Scientist: The target is 2-iminobutanoate/2-iminopropanoate deaminase from Micrococcaceae: MSIDSPRHHFSDRLFASDAPFSHARRAGDLWFISGLIGQDPETGAVVSDDPAEQLVRLFANLRLLLEDLGVGPAALVKVTVCLVDYADFGVLNRVYAEALPAPFPARVTLQVPGLPLGARFQIDAVAEAA

The starting design is a 91-residue minibinder: DDEQEKQLDKVAKKVNKQLDELVEENKGEEDEEEVKQAVEQLRRLVKRAQERFARFRKRNGEKGSEKLLEVYMRILQKRAQYIIKAYSEDN

Where do they meet?

Colleague: Binder helices 2 and 3 lie against two target loop segments, roughly H8 to P20 and P41 to T43. These offer acidic side chains, nonpolar patches and exposed backbone. All structures and outcomes here are computed predictions, not measurements.

Scientist: With the starting design as the reference, what do R44P, L45E and R52A do?

Colleague: On binder helix 2, R44 touches target D12 and L45 touches target A16. Binder R52 hydrogen-bonds to the target backbone at R13 and P41 and rests against P41 and E42. Predicted affinity decreases sharply, and no reliable pose emerges. Proline may disrupt the helix, glutamate adds charge beside an acidic loop, and alanine cannot reach that backbone, but their effects are not separated.

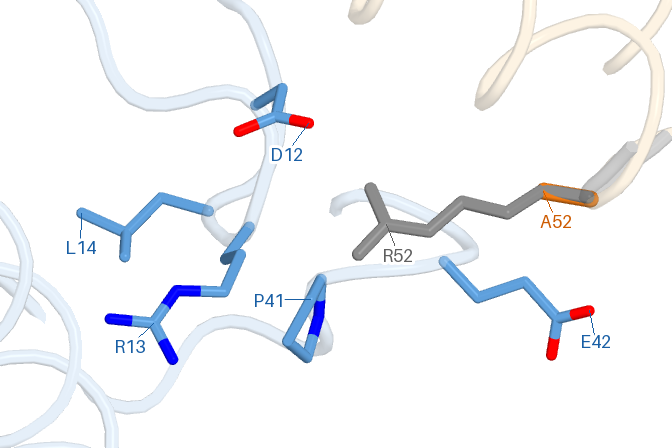
Binder edit R52A is overlaid on the reference pose, with the old side chain gray, the new one orange and target residues, including R13, P41 and E42, blue. The close-ups each come from a single predicted structure, whose polar contacts are dashed; a bond that most other predictions lack is treated as absent in the text.

Scientist: What about V71E, on helix 3?

Colleague: Binder V71 sits against target F15. The predicted effect is strongly negative, leaving the binder's placement uncertain. A carboxylate is probably costly beside that nonpolar ring, within an already acidic site.

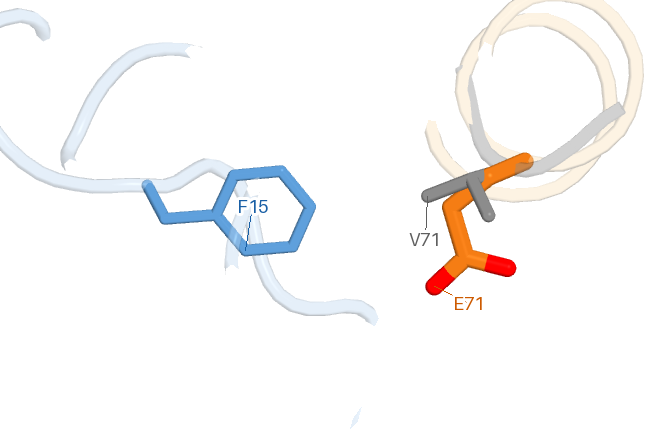
Binder edit V71E appears beside target F15.

Scientist: And R74E, a turn further along?

Colleague: Binder R74 forms a salt bridge with target D18. There is a large decrease in predicted affinity, with no dependable pose. The edit likely turns attraction into repulsion.

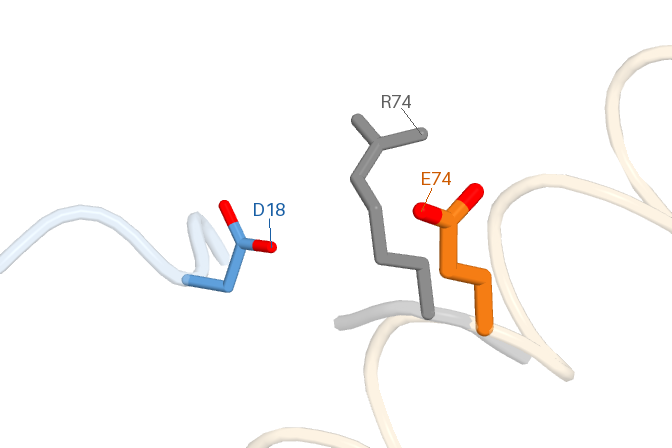
Binder edit R74E is shown with target D18.

Scientist: How does R74F compare with the reference?

Colleague: It replaces the same partner of target D18 with an uncharged ring. The predicted effect is again strongly negative, and the complex is unresolved. This suggests that losing the salt bridge matters even without added repulsion.

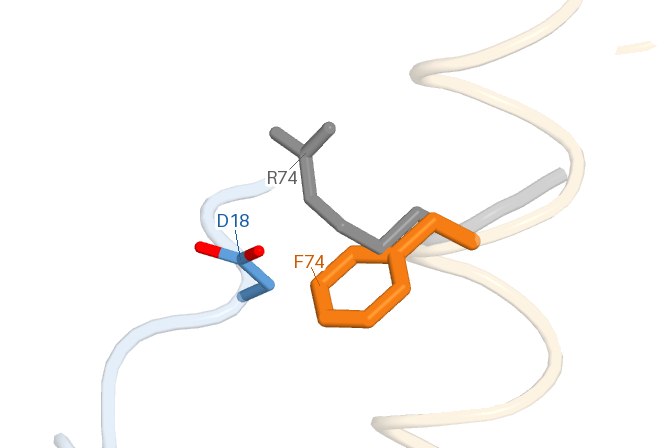
Binder edit R74F is overlaid on the reference pose near target D18.

Scientist: What happens with Y82M?

Colleague: Binder Y82, on helix 3, hydrogen-bonds to the backbone of target D18 and lies against A19 and P20. Predicted affinity decreases greatly, without a trustworthy pose. Methionine lacks both the flat ring and the hydroxyl, which this loop may need together.

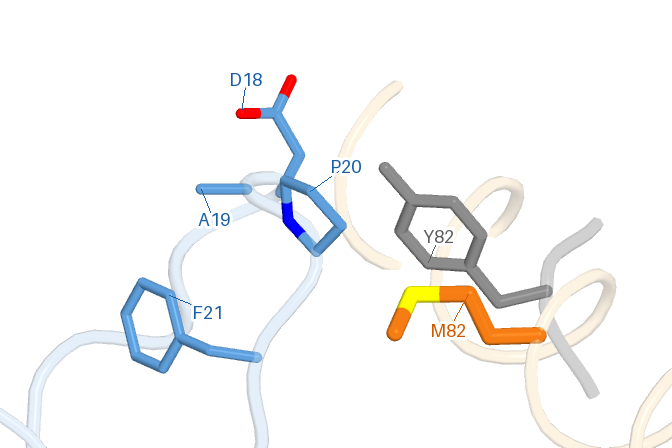
Binder edit Y82M appears with target D18, A19, P20 and F21.

Scientist: And R44D, R79S and Y82F together?

Colleague: Binder R44 touches target D12, and binder Y82 holds target D18 to P20. Binder R79, on helix 3, contacts target F10 and bonds to the backbone of S17 and A19. The predicted effect is large and negative, with no clear binding arrangement. Lost hydrogen bonds and an acid facing target D12 could each contribute.

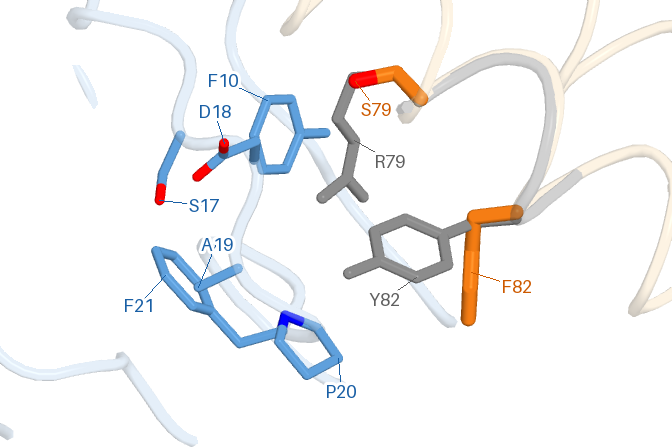
Binder edits R79S and Y82F are overlaid on the reference pose near target F10 and S17 to F21.

Scientist: What does A38M do?

Colleague: Binder A38, on helix 2, has no consistent contact with the target. Predicted affinity increases greatly. Methionine reaches target H8, so its longer, flexible side chain probably covers surface that alanine leaves open. This variant becomes the reference.

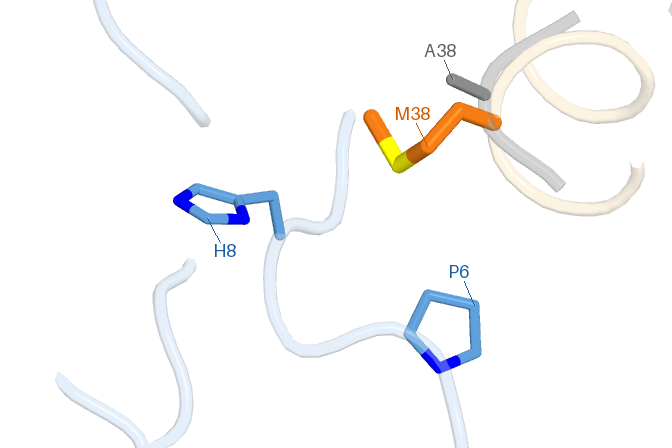
Binder edit A38M is shown with target P6 and H8.

Scientist: What about Q37E, E40K and Y82W?

Colleague: Binder Q37 touches target P6, binder E40 has no stable target partner, and binder Y82 bonds to the backbone of target D18. The predicted effect is negative. Binder E37 still meets target P6, and binder K40 stays unengaged. Tryptophan covers target D18 to P20 without the hydrogen bond, while binder I75 gains contact with target D18. The missing bond is a plausible cause, though it is not isolated.

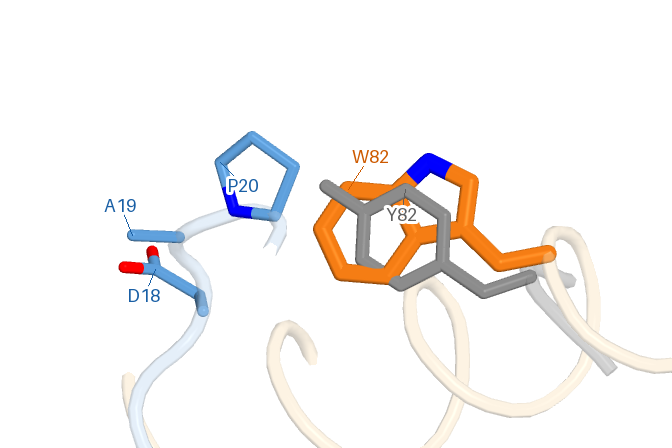
Binder edit Y82W appears beside target D18, A19 and P20.

Scientist: And Q37D, E62A and V71Q?

Colleague: Binder Q37 and V71 touch target P6 and F15 respectively, while binder E62, on helix 3, makes no lasting contact. Predicted affinity increases, and all three edits enter the reference. Binder D37 only grazes target P6 and H8, binder Q71 brushes target T43, and binder A62 remains unengaged. These contacts do not explain the gain, but tolerance of glutamine suggests that charge is the problem with V71E.

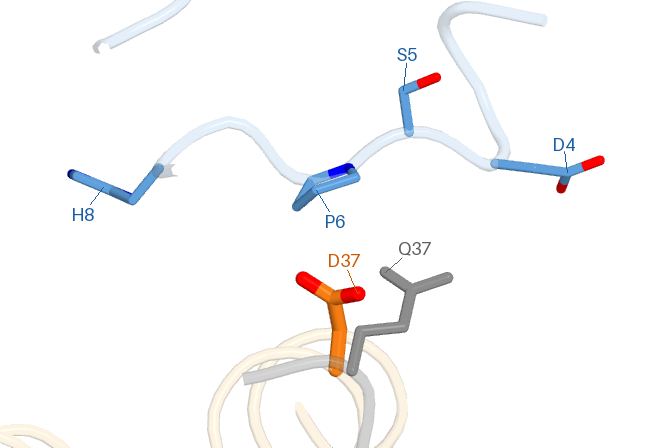
Binder edit Q37D is shown with target D4, S5, P6 and H8.

Scientist: How do D1G, A62E and Y82N fare?

Colleague: Binder D1, in the terminal loop, and A62 have no regular target partners, whereas Y82 engages target D18 to P20. Here the predicted effect is negative. None of the new residues holds the target. Elsewhere, binder M38, Q71 and I75 gain contacts, but L45 loses target F10, L68 loses target T43, and R79 loses its bond to target S17. Removing the tyrosine seems the likeliest cause.

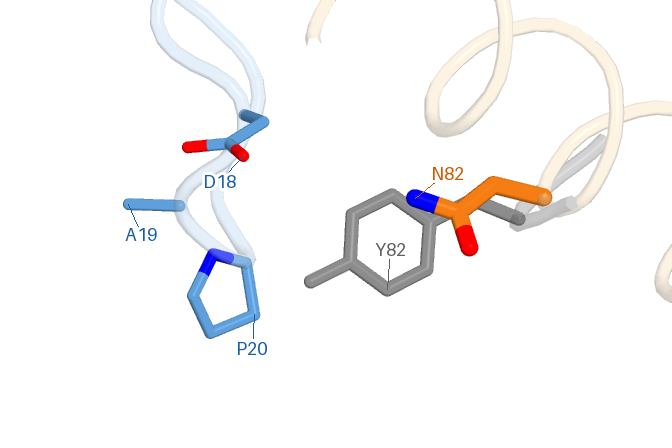
Binder edit Y82N appears with target D18, A19 and P20.

Scientist: What about Y82N alone?

Colleague: Only the tyrosine facing target D18 to P20 changes. Predicted affinity decreases, so this edit is enough to incur a cost. Asparagine makes no persistent contact, probably because it is too short. Binder M38 and I75 gain contacts, but L45 loses target F10 and D12, and R79 loses its bond to target A19.

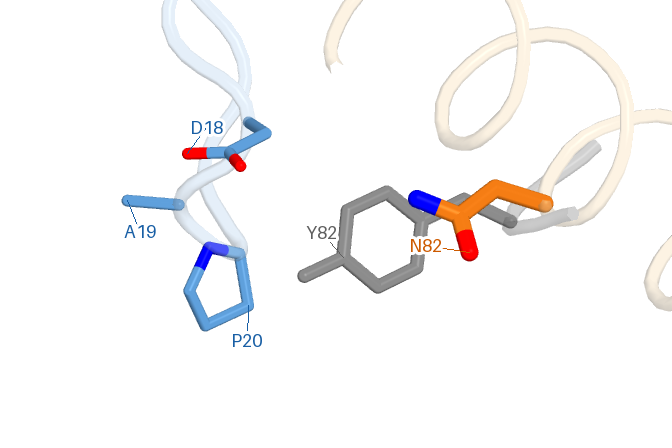
Target D18, A19 and P20 are drawn beside binder edit Y82N.

Scientist: And D37V, R48K and R52H, all on helix 2?

Colleague: Binder D37 grazes target P6 and H8. Binder R48 grips target D12 through a salt bridge and a backbone hydrogen bond, and binder R52 bonds to target R13 and P41. The predicted effect is strongly negative, and no pose is reliable. Histidine may be unable to span both loops as arginine does, though the other edits could contribute.

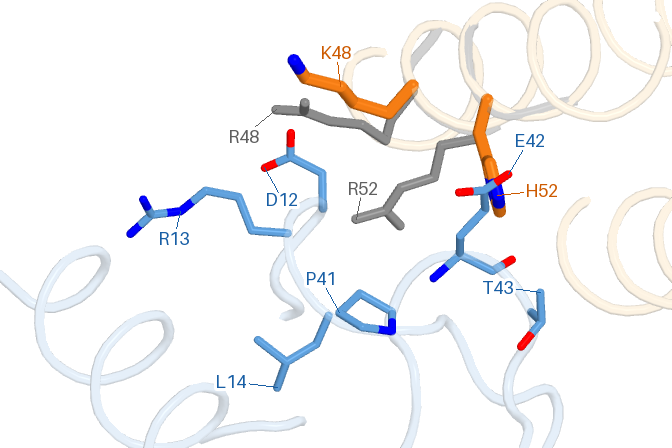
Binder edits R52H and R48K are overlaid on the reference pose near target D12, R13, P41 and E42.

Scientist: What does D37N change?

Colleague: It neutralizes the binder residue that skims target P6 and H8. Predicted affinity is essentially unchanged, so the reference keeps aspartate. Asparagine rests against target P6, and charge seems to matter little at this edge.

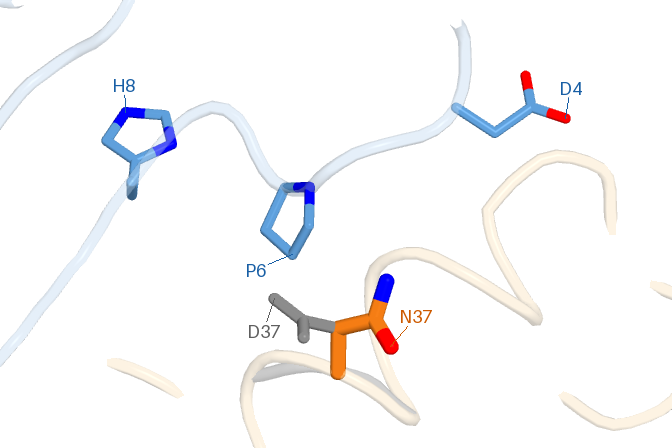
Binder edit D37N is shown with target D4, P6 and H8.

Scientist: And L45V?

Colleague: In the reference, binder L45 touches target F10, D12 and A16. The predicted effect is positive, and valine is carried forward. It keeps target F10 and D12 but gives up A16, while binder I75 gains target D18. A smaller nonpolar side chain may let the loop settle more comfortably against the helices.

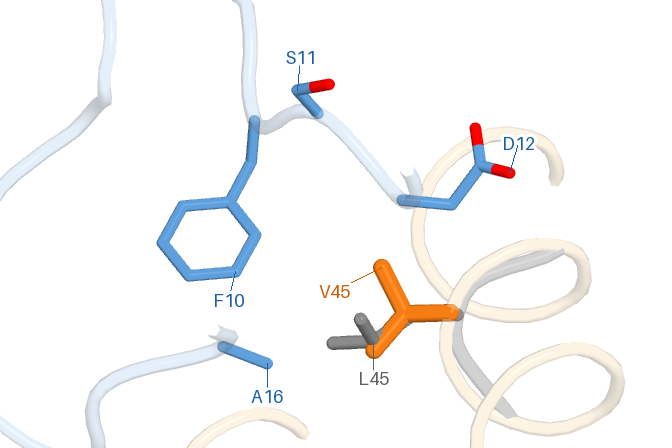
Binder edit L45V appears with target F10, S11, D12 and A16.

Scientist: What about R44V, R52Y and I75F?

Colleague: Binder R44 now forms a salt bridge with target D12, and binder R52 links the two loops. Binder I75, on helix 3, touches target F15, A16 and D18. Predicted affinity decreases steeply, with no credible pose. Lost arginine interactions or crowding by the new rings could be responsible.

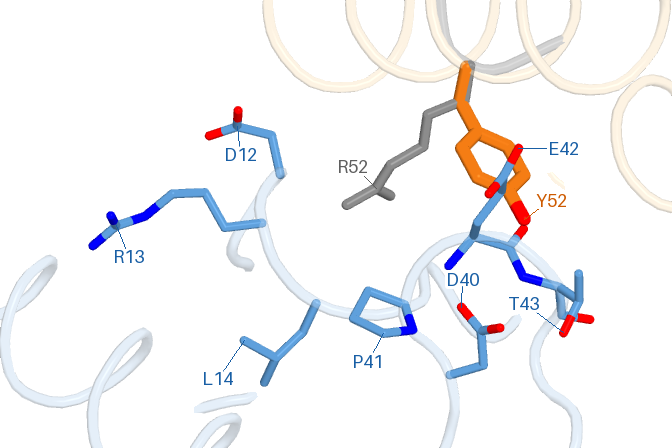
Binder edit R52Y is overlaid on the reference pose near target R13, P41 and E42.

Scientist: And R48K by itself?

Colleague: Binder R48 holds both the side chain and backbone of target D12. The predicted effect is about neutral, and the reference retains arginine. Lysine still touches target D12 without the salt bridge or hydrogen bond, so those appear dispensable here. That points toward R52H or D37V as the trouble in the earlier combination.

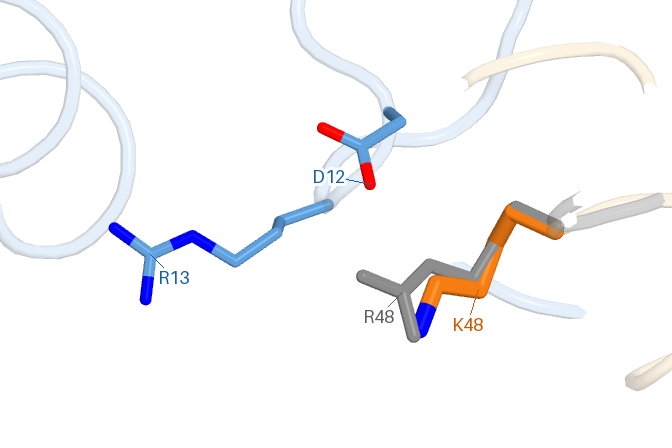
Binder edit R48K is shown with target D12 and R13.

Scientist: What happens with V45N?

Colleague: Binder V45 nestles against target F10 and D12. The predicted effect is strongly negative. Asparagine keeps only target D12. Although binder M38 picks up target F10, binder R79 loses backbone bonds to target A19 and F21, and binder Y82 loses contact with target A19. A polar amide probably suits the phenylalanine ring poorly and unsettles the neighboring loop.

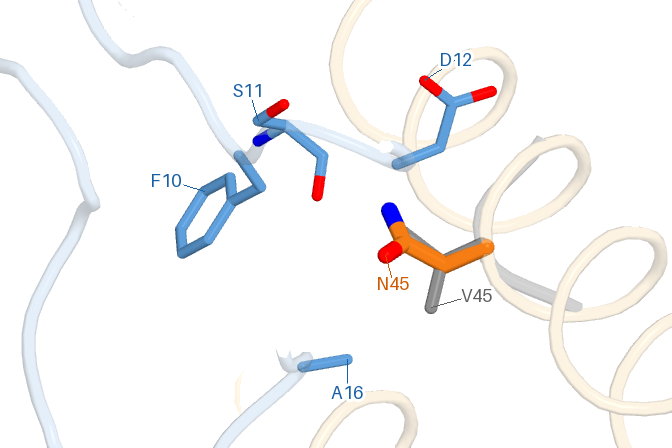
Binder edit V45N appears with target F10, S11, D12 and A16.

Scientist: And E34D, R52M and I75T?

Colleague: Binder E34, on helix 2, brushes target H8. Binder R52 bonds to target R13 and P41, and binder I75 covers target F15, A16 and D18. Predicted affinity decreases. Aspartate makes no stable contact, and methionine only touches target E42. Threonine leaves target F15 but bonds to the backbone of A16 and D18, while binder R74 and K78 gain interactions with target D18. These additions may not repay the lost arginine bonds and nonpolar contact.

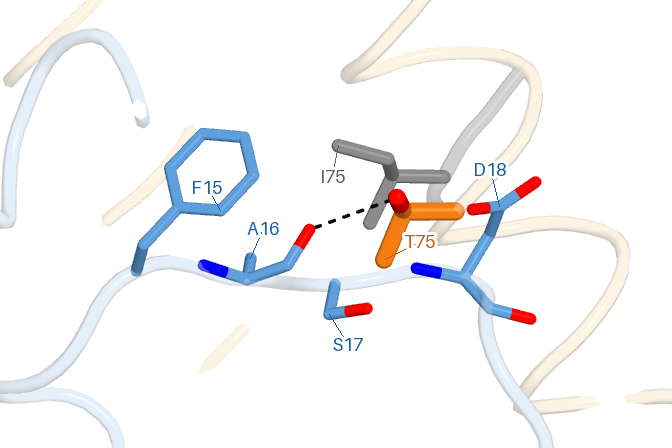
Binder edit I75T is shown with target F15, A16, S17 and D18.

Scientist: Which design comes out best overall?

Colleague: The one carrying Q37D, A38M, L45V, E62A and V71Q, with a large increase in predicted affinity over the start and a confidently modelled interface.

Its sequence is: DDEQEKQLDKVAKKVNKQLDELVEENKGEEDEEEVKDMVEQLRRVVKRAQERFARFRKRNGAKGSEKLLEQYMRILQKRAQYIIKAYSEDN

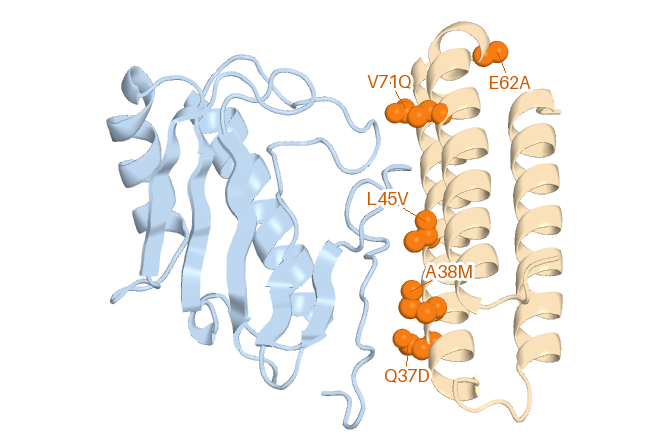
The final complex shows the target in pale blue and the binder in pale orange, with side chains that differ from the start as orange spheres.

Scientist: So what does this target want from a binder?

Colleague: The predictions favor nonpolar side chains of suitable size: methionine at binder position 38 to reach target H8, and compact valine at 45 against target F10. They also favor binder Y82, whose ring and hydroxyl engage target D18 to P20, and binder R74 opposite target D18.

Binder R52 and R79 bond to exposed loop backbone and look worth keeping, as does nonpolar I75, though that evidence comes from combined edits. Binder Q41 and Y72 also bond to backbone, and R44 and R59 pair with target acids, but none is tested alone. Binder position 37 accepts asparagine, 48 accepts lysine, and 71 appears to accept glutamine.

The predictions argue against acids at binder positions 71 and 74, an uncharged ring at 74, a polar residue at 45, and replacing the tyrosine at 82.